Client: My target is a STAS domain-containing protein: MKELMTLGHARLCAEGSTLRITGRVGFEGAATMAEAGCDWLRSRSRGEAIVLDLEGVEEVSSAALSMMLEWQRALRHAGLVLSEVRLSSVLAQLTSLSGLEALVAPTPS

My starting binder is: MTKKEKNLKKIEELKSAVKELKESGGSPELKKAVLLSFIKFGKVVIEAGDPEVIRKMDEADDELMKILMQ

Consultant: Every structure and binding effect here comes from computation rather than measurement.

Client: The binder's Asp58 hydrogen-bonds to the backbone of target Phe27 and Glu28, and its Asp61 to target Ser62. True or false: with Asp58Val and Asp61Asn, it no longer binds as well.

Consultant: True, predicted binding is far weaker, so the start remains our working design. The model finds no reliable placement for this variant. Losing both carboxylates probably undoes those hydrogen bonds, though neither swap can be blamed alone.

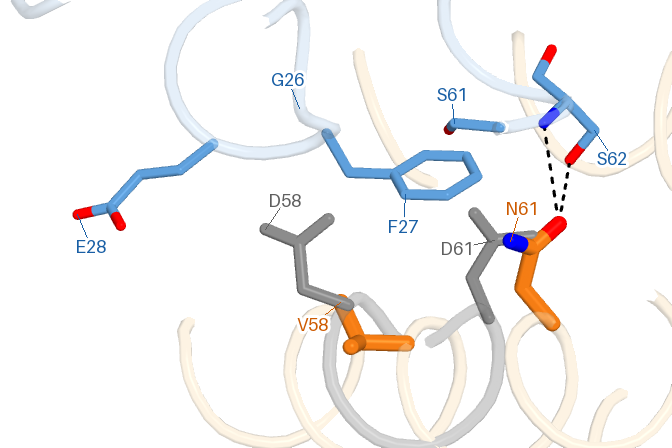
Asp61Asn and Asp58Val near target Phe27, Glu28 and Ser62, with old side chains gray, new ones orange and target residues blue. Here and below, any dashes link polar atoms that lie close in one sampled model; a bond that most other predictions lack is treated as absent in the text.

Client: I only have budget for variants that improve binding. Does Lys32Ser with Ile39Leu qualify? The lysine lies against target Leu97 and Ser98, the isoleucine against target Leu65 and Leu100.

Consultant: It doesn't; computed binding is flat. The serine hydrogen-bonds to the target's Ser98 backbone, and the leucine meets target Ser62, Leu65 and Leu69. It looks like an even trade of contacts.

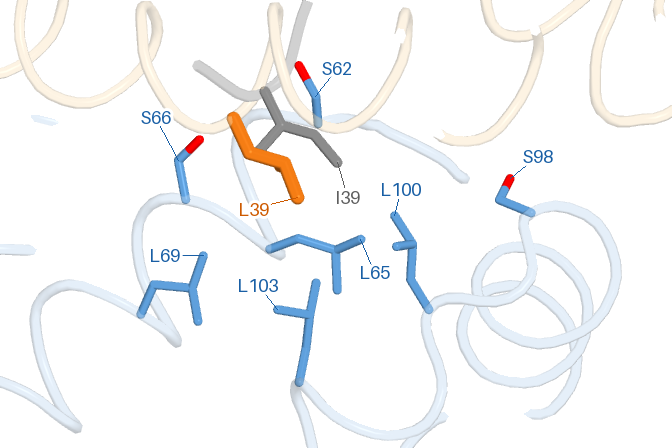
Ile39Leu among target Ser62, Leu65, Leu69 and Leu100.

Client: Do Ile39Gln and Met65Tyr strengthen the hold? That isoleucine rests on target leucines, and the methionine on target Val60, Ser61 and Leu94.

Consultant: No, modelled binding gets weaker. The tyrosine keeps those neighbours and adds a hydrogen bond to target Ser62, but the glutamine only grazes target Ser66 and Leu69. A polar amide likely suits this greasy patch poorly.

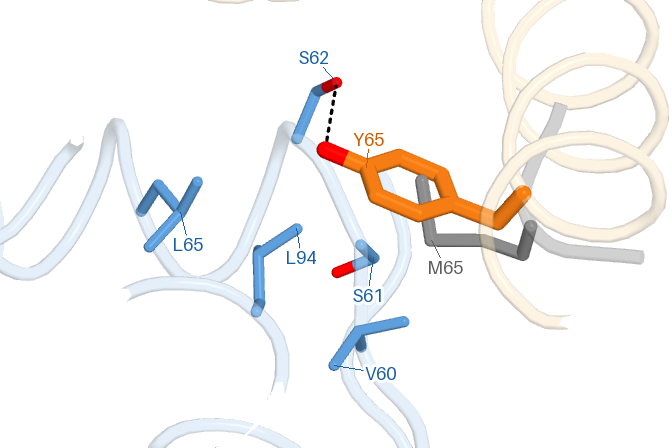
Met65Tyr beside target Val60, Ser61, Ser62 and Leu94.

Client: Leu35Val changes a residue touching target Leu94, Leu97 and Ser98, and Asp61Ala changes the partner of target Ser62. True or false: this variant binds less tightly than the working design.

Consultant: True, far less tightly in the prediction, with no dependable bound arrangement. Both side chains get shorter, plausibly giving up hydrophobic contact and hydrogen bonds together.

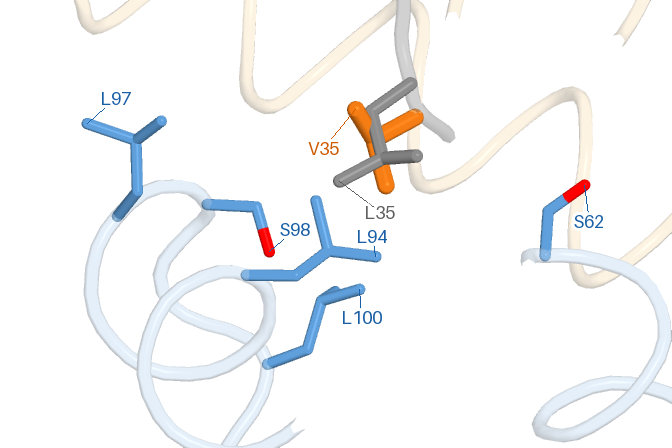
Leu35Val near target Leu94, Leu97 and Ser98.

Client: Binder Lys43 sits near the similarly charged target Arg73, while binder Asp58 bonds to the target's backbone. True or false: with Lys43Gln and Asp58Ala, the binder no longer holds on as well.

Consultant: False; it is predicted to bind far better, and this becomes the working design. The glutamine settles against target Ser66, Leu69 and Glu70, hydrogen-bonding to the last, and binder Glu47 gains a salt bridge with target Arg73. Since the alanine makes little contact, I suspect the gain comes from better fit and less repulsion at position 43.

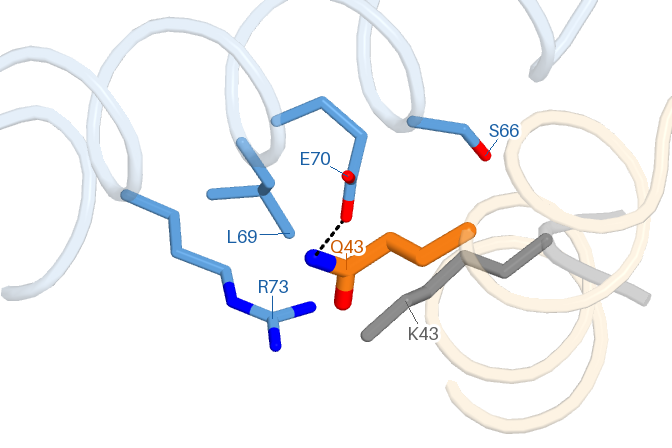
Lys43Gln with target Ser66, Leu69, Glu70 and Arg73.

Client: Do Phe38Arg, Gly42Ser and Ile46Thr together earn a place in my budget? The phenylalanine and glycine only brush the target, while the isoleucine contacts its Ala30, Ala31, Ser66 and Met67.

Consultant: They don't; expected binding drops steeply, and the binder's placement becomes uncertain. Threonine may be too small and polar for that largely hydrophobic surface, though either accompanying swap could contribute.

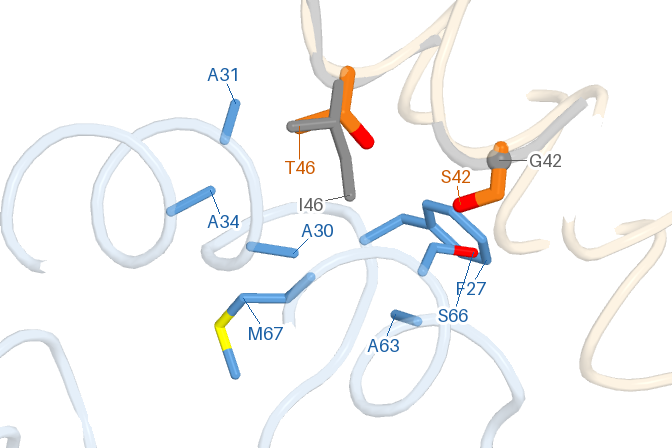
Ile46Thr and Gly42Ser, overlaid on the earlier design's pose, near target Phe27, Ala30, Ser66 and Met67.

Client: Does Lys32Ser with Asp61Gln tighten the grip? The lysine touches target Leu97 and Ser98, and the aspartate bonds to both backbone and side chain of target Ser62.

Consultant: No, predicted binding gets much weaker. The serine bonds to the target's Leu97 backbone. The glutamine bonds to target Ser61 and Ser62 but misses the latter's backbone. That is the likelier cause, as Lys32Ser also appears in a neutral variant.

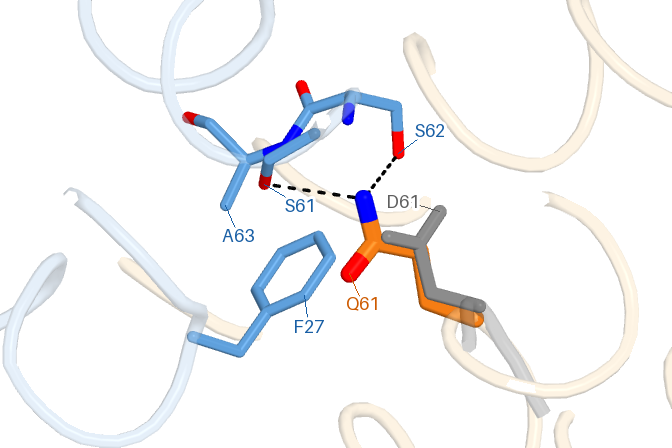
Asp61Gln beside target Phe27, Ser61 and Ser62.

Client: Binder Phe38 skims target Ser62 and Ser66, and binder Glu47 pairs with target Arg73 beside target Glu70. True or false: the Phe38Val, Glu47Asp variant binds less tightly.

Consultant: False; modelled binding is roughly equal, so the working design stays. The aspartate keeps both the salt bridge and the like-charged neighbour, and the valine remains marginal. The aromatic ring seems dispensable here.

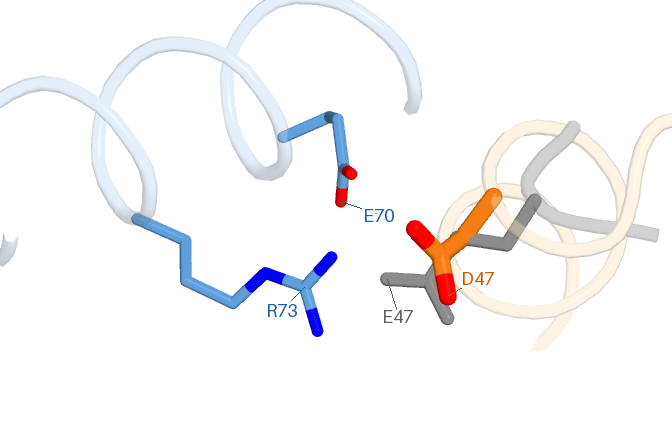
Glu47Asp with target Glu70 and Arg73.

Client: Binder Gln43 hydrogen-bonds to target Glu70, and binder Asp61 to target Ser62. True or false: with Gln43Tyr and Asp61Tyr, binding falls short of the working design.

Consultant: True, by a wide computed margin. No trustworthy complex emerges, so I can only infer that bulky rings fit badly where compact polar groups make hydrogen bonds.

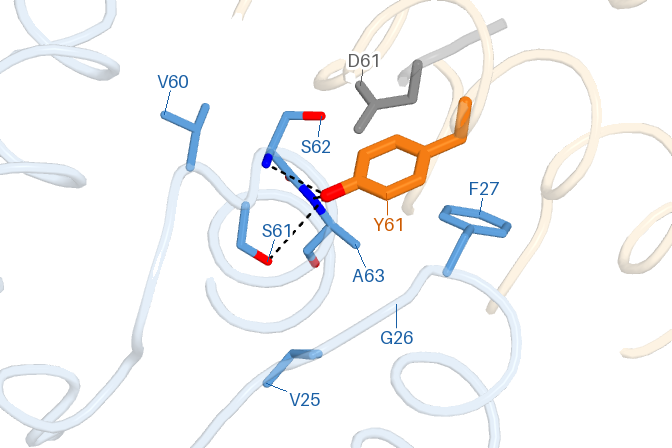
Asp61Tyr near target Phe27, Val60, Ser61 and Ser62.

Client: Is Ile54Lys with Asp61Ala worth funding? The isoleucine leans on target Phe27 and Glu28, the aspartate on target Phe27, Ser61 and Ser62.

Consultant: It isn't; predicted binding goes down sharply. The lysine retains the isoleucine's neighbours, but the alanine hardly reaches the target and loses both hydrogen bonds. Suspicion again falls on position 61.

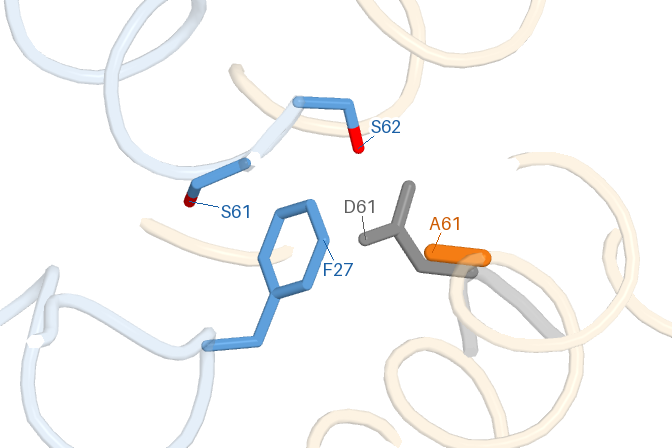
Asp61Ala beside target Phe27, Ser61 and Ser62.

Client: Do Glu47Arg and Ala58Asp strengthen the hold? The glutamate sits by target Glu70 and Arg73, and the alanine scarcely meets target Phe27 and Glu28.

Consultant: Yes, modelled binding strengthens, and both swaps enter the working design. The arginine forms a salt bridge with target Glu70, while the aspartate restores the bonds to the backbone of target Phe27 and Glu28. Each has a like charge nearby, target Arg73 and Glu28 respectively, but together the gains apparently outweigh that.

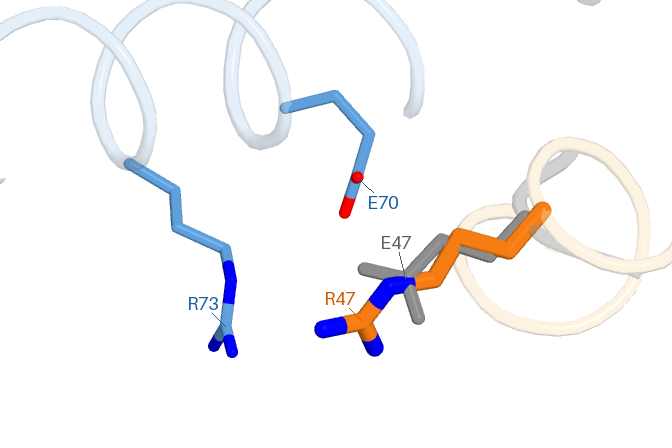
Glu47Arg with target Glu70 and Arg73.

Client: Binder Ile54 touches target Phe27 and Glu28, and binder Asp61 still holds target Ser62. True or false: the Ile54Leu, Asp61Glu variant binds less tightly.

Consultant: False; computed binding is about equal, and neither swap is carried forward. The leucine stays on target Phe27, and the glutamate preserves both hydrogen bonds to target Ser62. Set beside the glutamine variant, this suggests the carboxylate matters more than side-chain length.

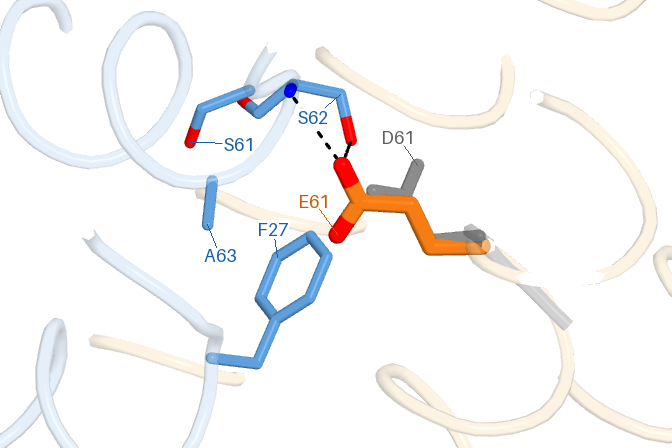
Asp61Glu near target Phe27, Ser61 and Ser62.

Client: Binder Phe38 makes only glancing contact, while binder Ile39 sits on target Leu65 and Leu100. True or false: with Phe38Ile and Ile39Tyr, the binder no longer binds as well.

Consultant: True, it is expected to bind far less well. The new isoleucine stays peripheral, and the tyrosine additionally reaches target Leu69 and Leu103. However, binder Leu35 and Leu36 lose target Leu97 and Leu100 respectively. The ring may wedge its neighbours away, so touching more residues need not mean fitting better.

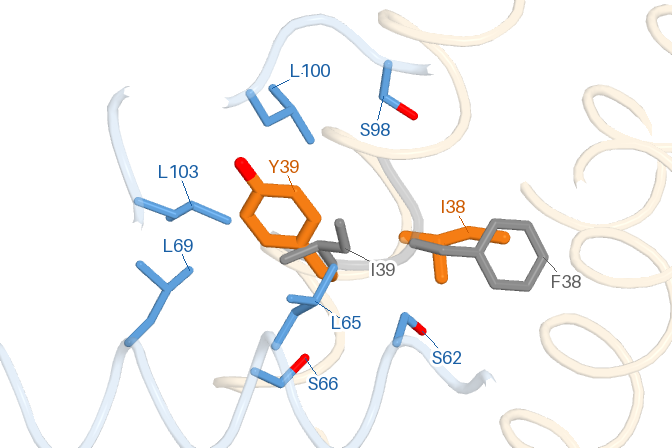
Ile39Tyr and Phe38Ile near target Ser62, Leu65, Leu69, Leu100 and Leu103.

Client: Does Leu30Ala with Gln43Arg qualify for my budget? The leucine has no lasting target contact, and the glutamine lies along target Ser66, Leu69 and Glu70.

Consultant: It doesn't; predicted binding is level. The alanine stays out of contact, while the arginine keeps the glutamine's neighbours and forms a salt bridge with target Glu70. That may offset repulsion from target Arg73, so positive charge alone doesn't seem to rule out a residue here.

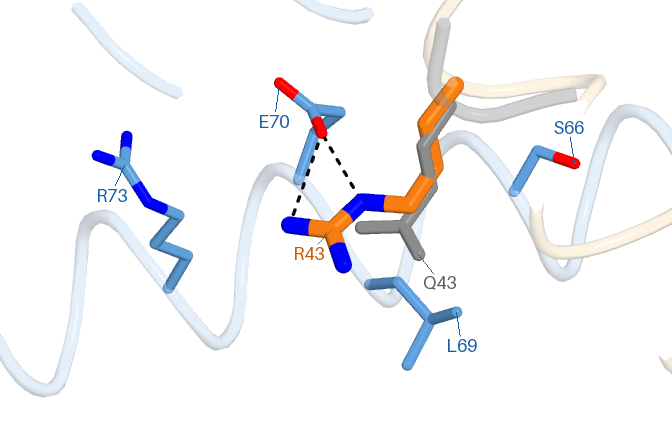
Gln43Arg among target Ser66, Leu69, Glu70 and Arg73.

Client: Do Asp58Ala and Asp61Leu improve the grip? These aspartates bond to the target's backbone at Phe27, Glu28 and Ser62.

Consultant: No, modelled binding gets weaker. Both replacements touch target Phe27, but neither side chain can hydrogen-bond. Asp58Ala also features in a much improved variant, which makes the leucine the likelier problem.

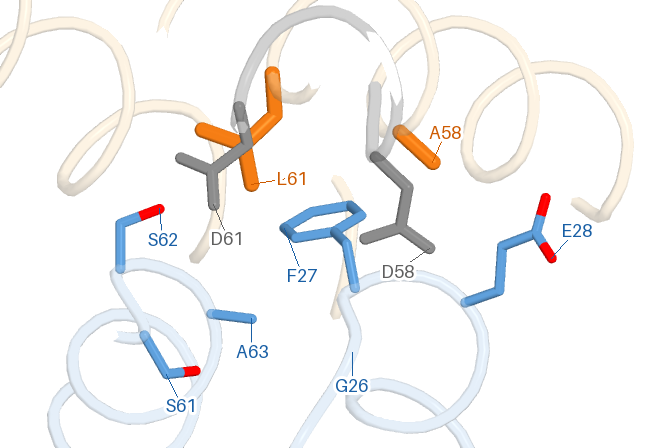
Asp61Leu and Asp58Ala beside target Phe27, Glu28 and Ser62.

Client: Binder Leu35 contacts target Leu94, Leu97 and Ser98; binder Ile39, target Leu65 and Leu100; and binder Ile54, target Phe27 and Glu28. True or false: combining Leu35Met, Ile39Leu and Ile54Leu loosens binding.

Consultant: False; it is predicted to bind more tightly and becomes the working design. The methionine spans target Ser62, Leu94, Ser98 and Leu100. Binder Leu39 shifts toward target Ser62 and Leu69, and binder Leu54 adds target Ala31. Both leucine swaps also occur in neutral variants, so the methionine or the combination may be responsible, perhaps because it covers target Leu100 as position 39 leaves it.

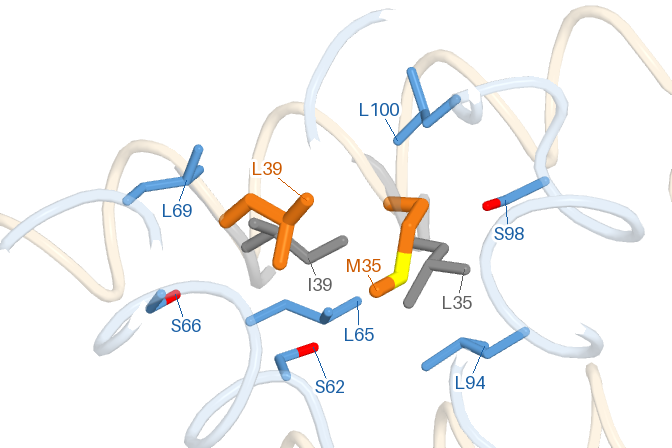
Ile39Leu and Leu35Met among target Ser62, Leu65, Leu69, Leu94 and Leu100.

Client: Binder Gly42 grazes target Phe27 and Ser66, binder Arg47 pairs with target Glu70, and binder Leu54 covers target Phe27, Glu28 and Ala31. True or false: with Gly42Glu, Arg47Leu and Leu54Ile, binding is no longer as good.

Consultant: True, computed binding is far poorer. The glutamate hydrogen-bonds to target Ser62, but the salt bridge disappears and the isoleucine keeps only target Phe27. Binder Leu39 and Gln43 also lose their hold on target Ser66, hinting at crowding where the glycine leaves room.

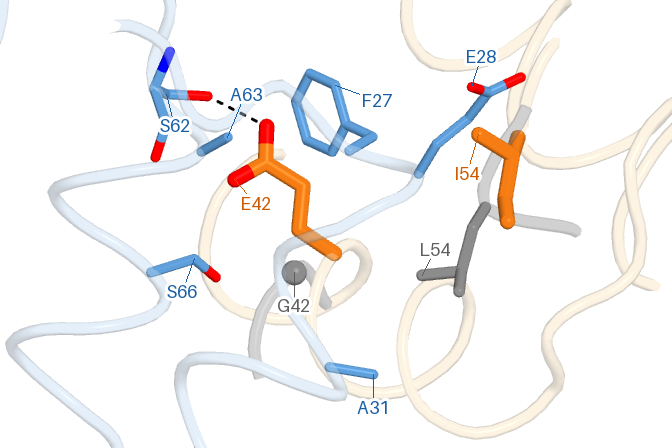
Leu54Ile and Gly42Glu near target Phe27, Glu28, Ser62 and Ser66.

Client: Should my budget go to Met35Leu, Leu39Ile and Ile46Leu together? The first two positions face the target's leucines, and the third its Phe27, Ala30, Ser66 and Met67.

Consultant: No; expected binding is flat. The two reverted residues resume their earlier contacts, and binder Leu46 adds target Ala31. The contacts don't settle why undoing those swaps costs nothing here, so be cautious about crediting the methionine.

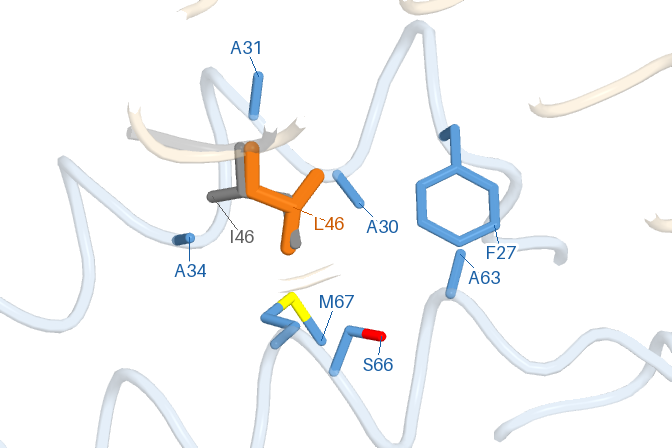
Ile46Leu among target Phe27, Ala30, Ala31 and Met67.

Client: Do Gln43Pro and Arg47Lys strengthen the hold? Both current residues engage target Glu70, by a hydrogen bond and a salt bridge respectively.

Consultant: No, predicted binding gets much weaker. The proline touches only target Ser66, and the lysine finds no stable partner despite keeping the charge. Proline may also distort the helix, since it lacks a backbone amide hydrogen.

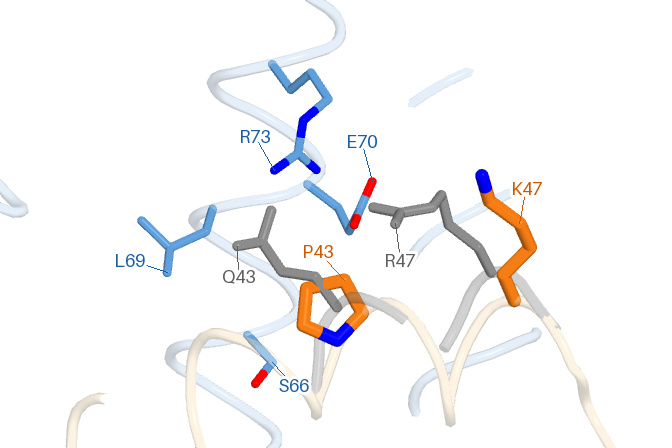
Gln43Pro and Arg47Lys near target Ser66, Leu69, Glu70 and Arg73.

Client: Which design comes out best overall?

Consultant: The working design with Leu35Met, Ile39Leu, Lys43Gln, Glu47Arg and Ile54Leu, with position 58 back at its original aspartate. Its interface is confidently modelled, and its predicted binding is far better than the start's. Its sequence is: MTKKEKNLKKIEELKSAVKELKESGGSPELKKAVMLSFLKFGQVVIRAGDPEVLRKMDEADDELMKILMQ

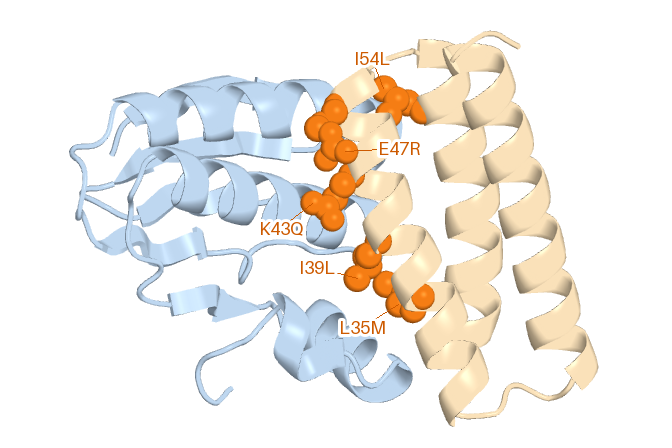
The whole final complex, with the target pale blue, the binder pale orange and side chains that differ from the start as orange spheres.

Client: So what does this target want from a binder?

Consultant: The predictions most consistently favor a carboxylate at binder position 61, aspartate or glutamate, bonding to the backbone and side chain of target Ser62. Every variant without it fares worse, although each carries another swap too. Aspartate at binder position 58 adds backbone hydrogen bonds but seems less essential.

They also favor medium-sized hydrophobic side chains on two surfaces. Binder positions 35 and 39, supported by the methionines at 65 and 69, cover the target's leucine-rich patch. Leucine or isoleucine at binder positions 46 and 54 lies around target Phe27 and the nearby alanines. For target Glu70, the favored binder partners are glutamine at 43, where arginine does about as well, and arginine at 47.

As for what to avoid, the models argue against glutamine or tyrosine at binder position 39, and proline or tyrosine at 43. Valine at 35, threonine at 46 and replacements for the glycine at 42 also appear only in variants with much weaker predicted binding. Because these swaps all come in combinations, treat each warning as an inference.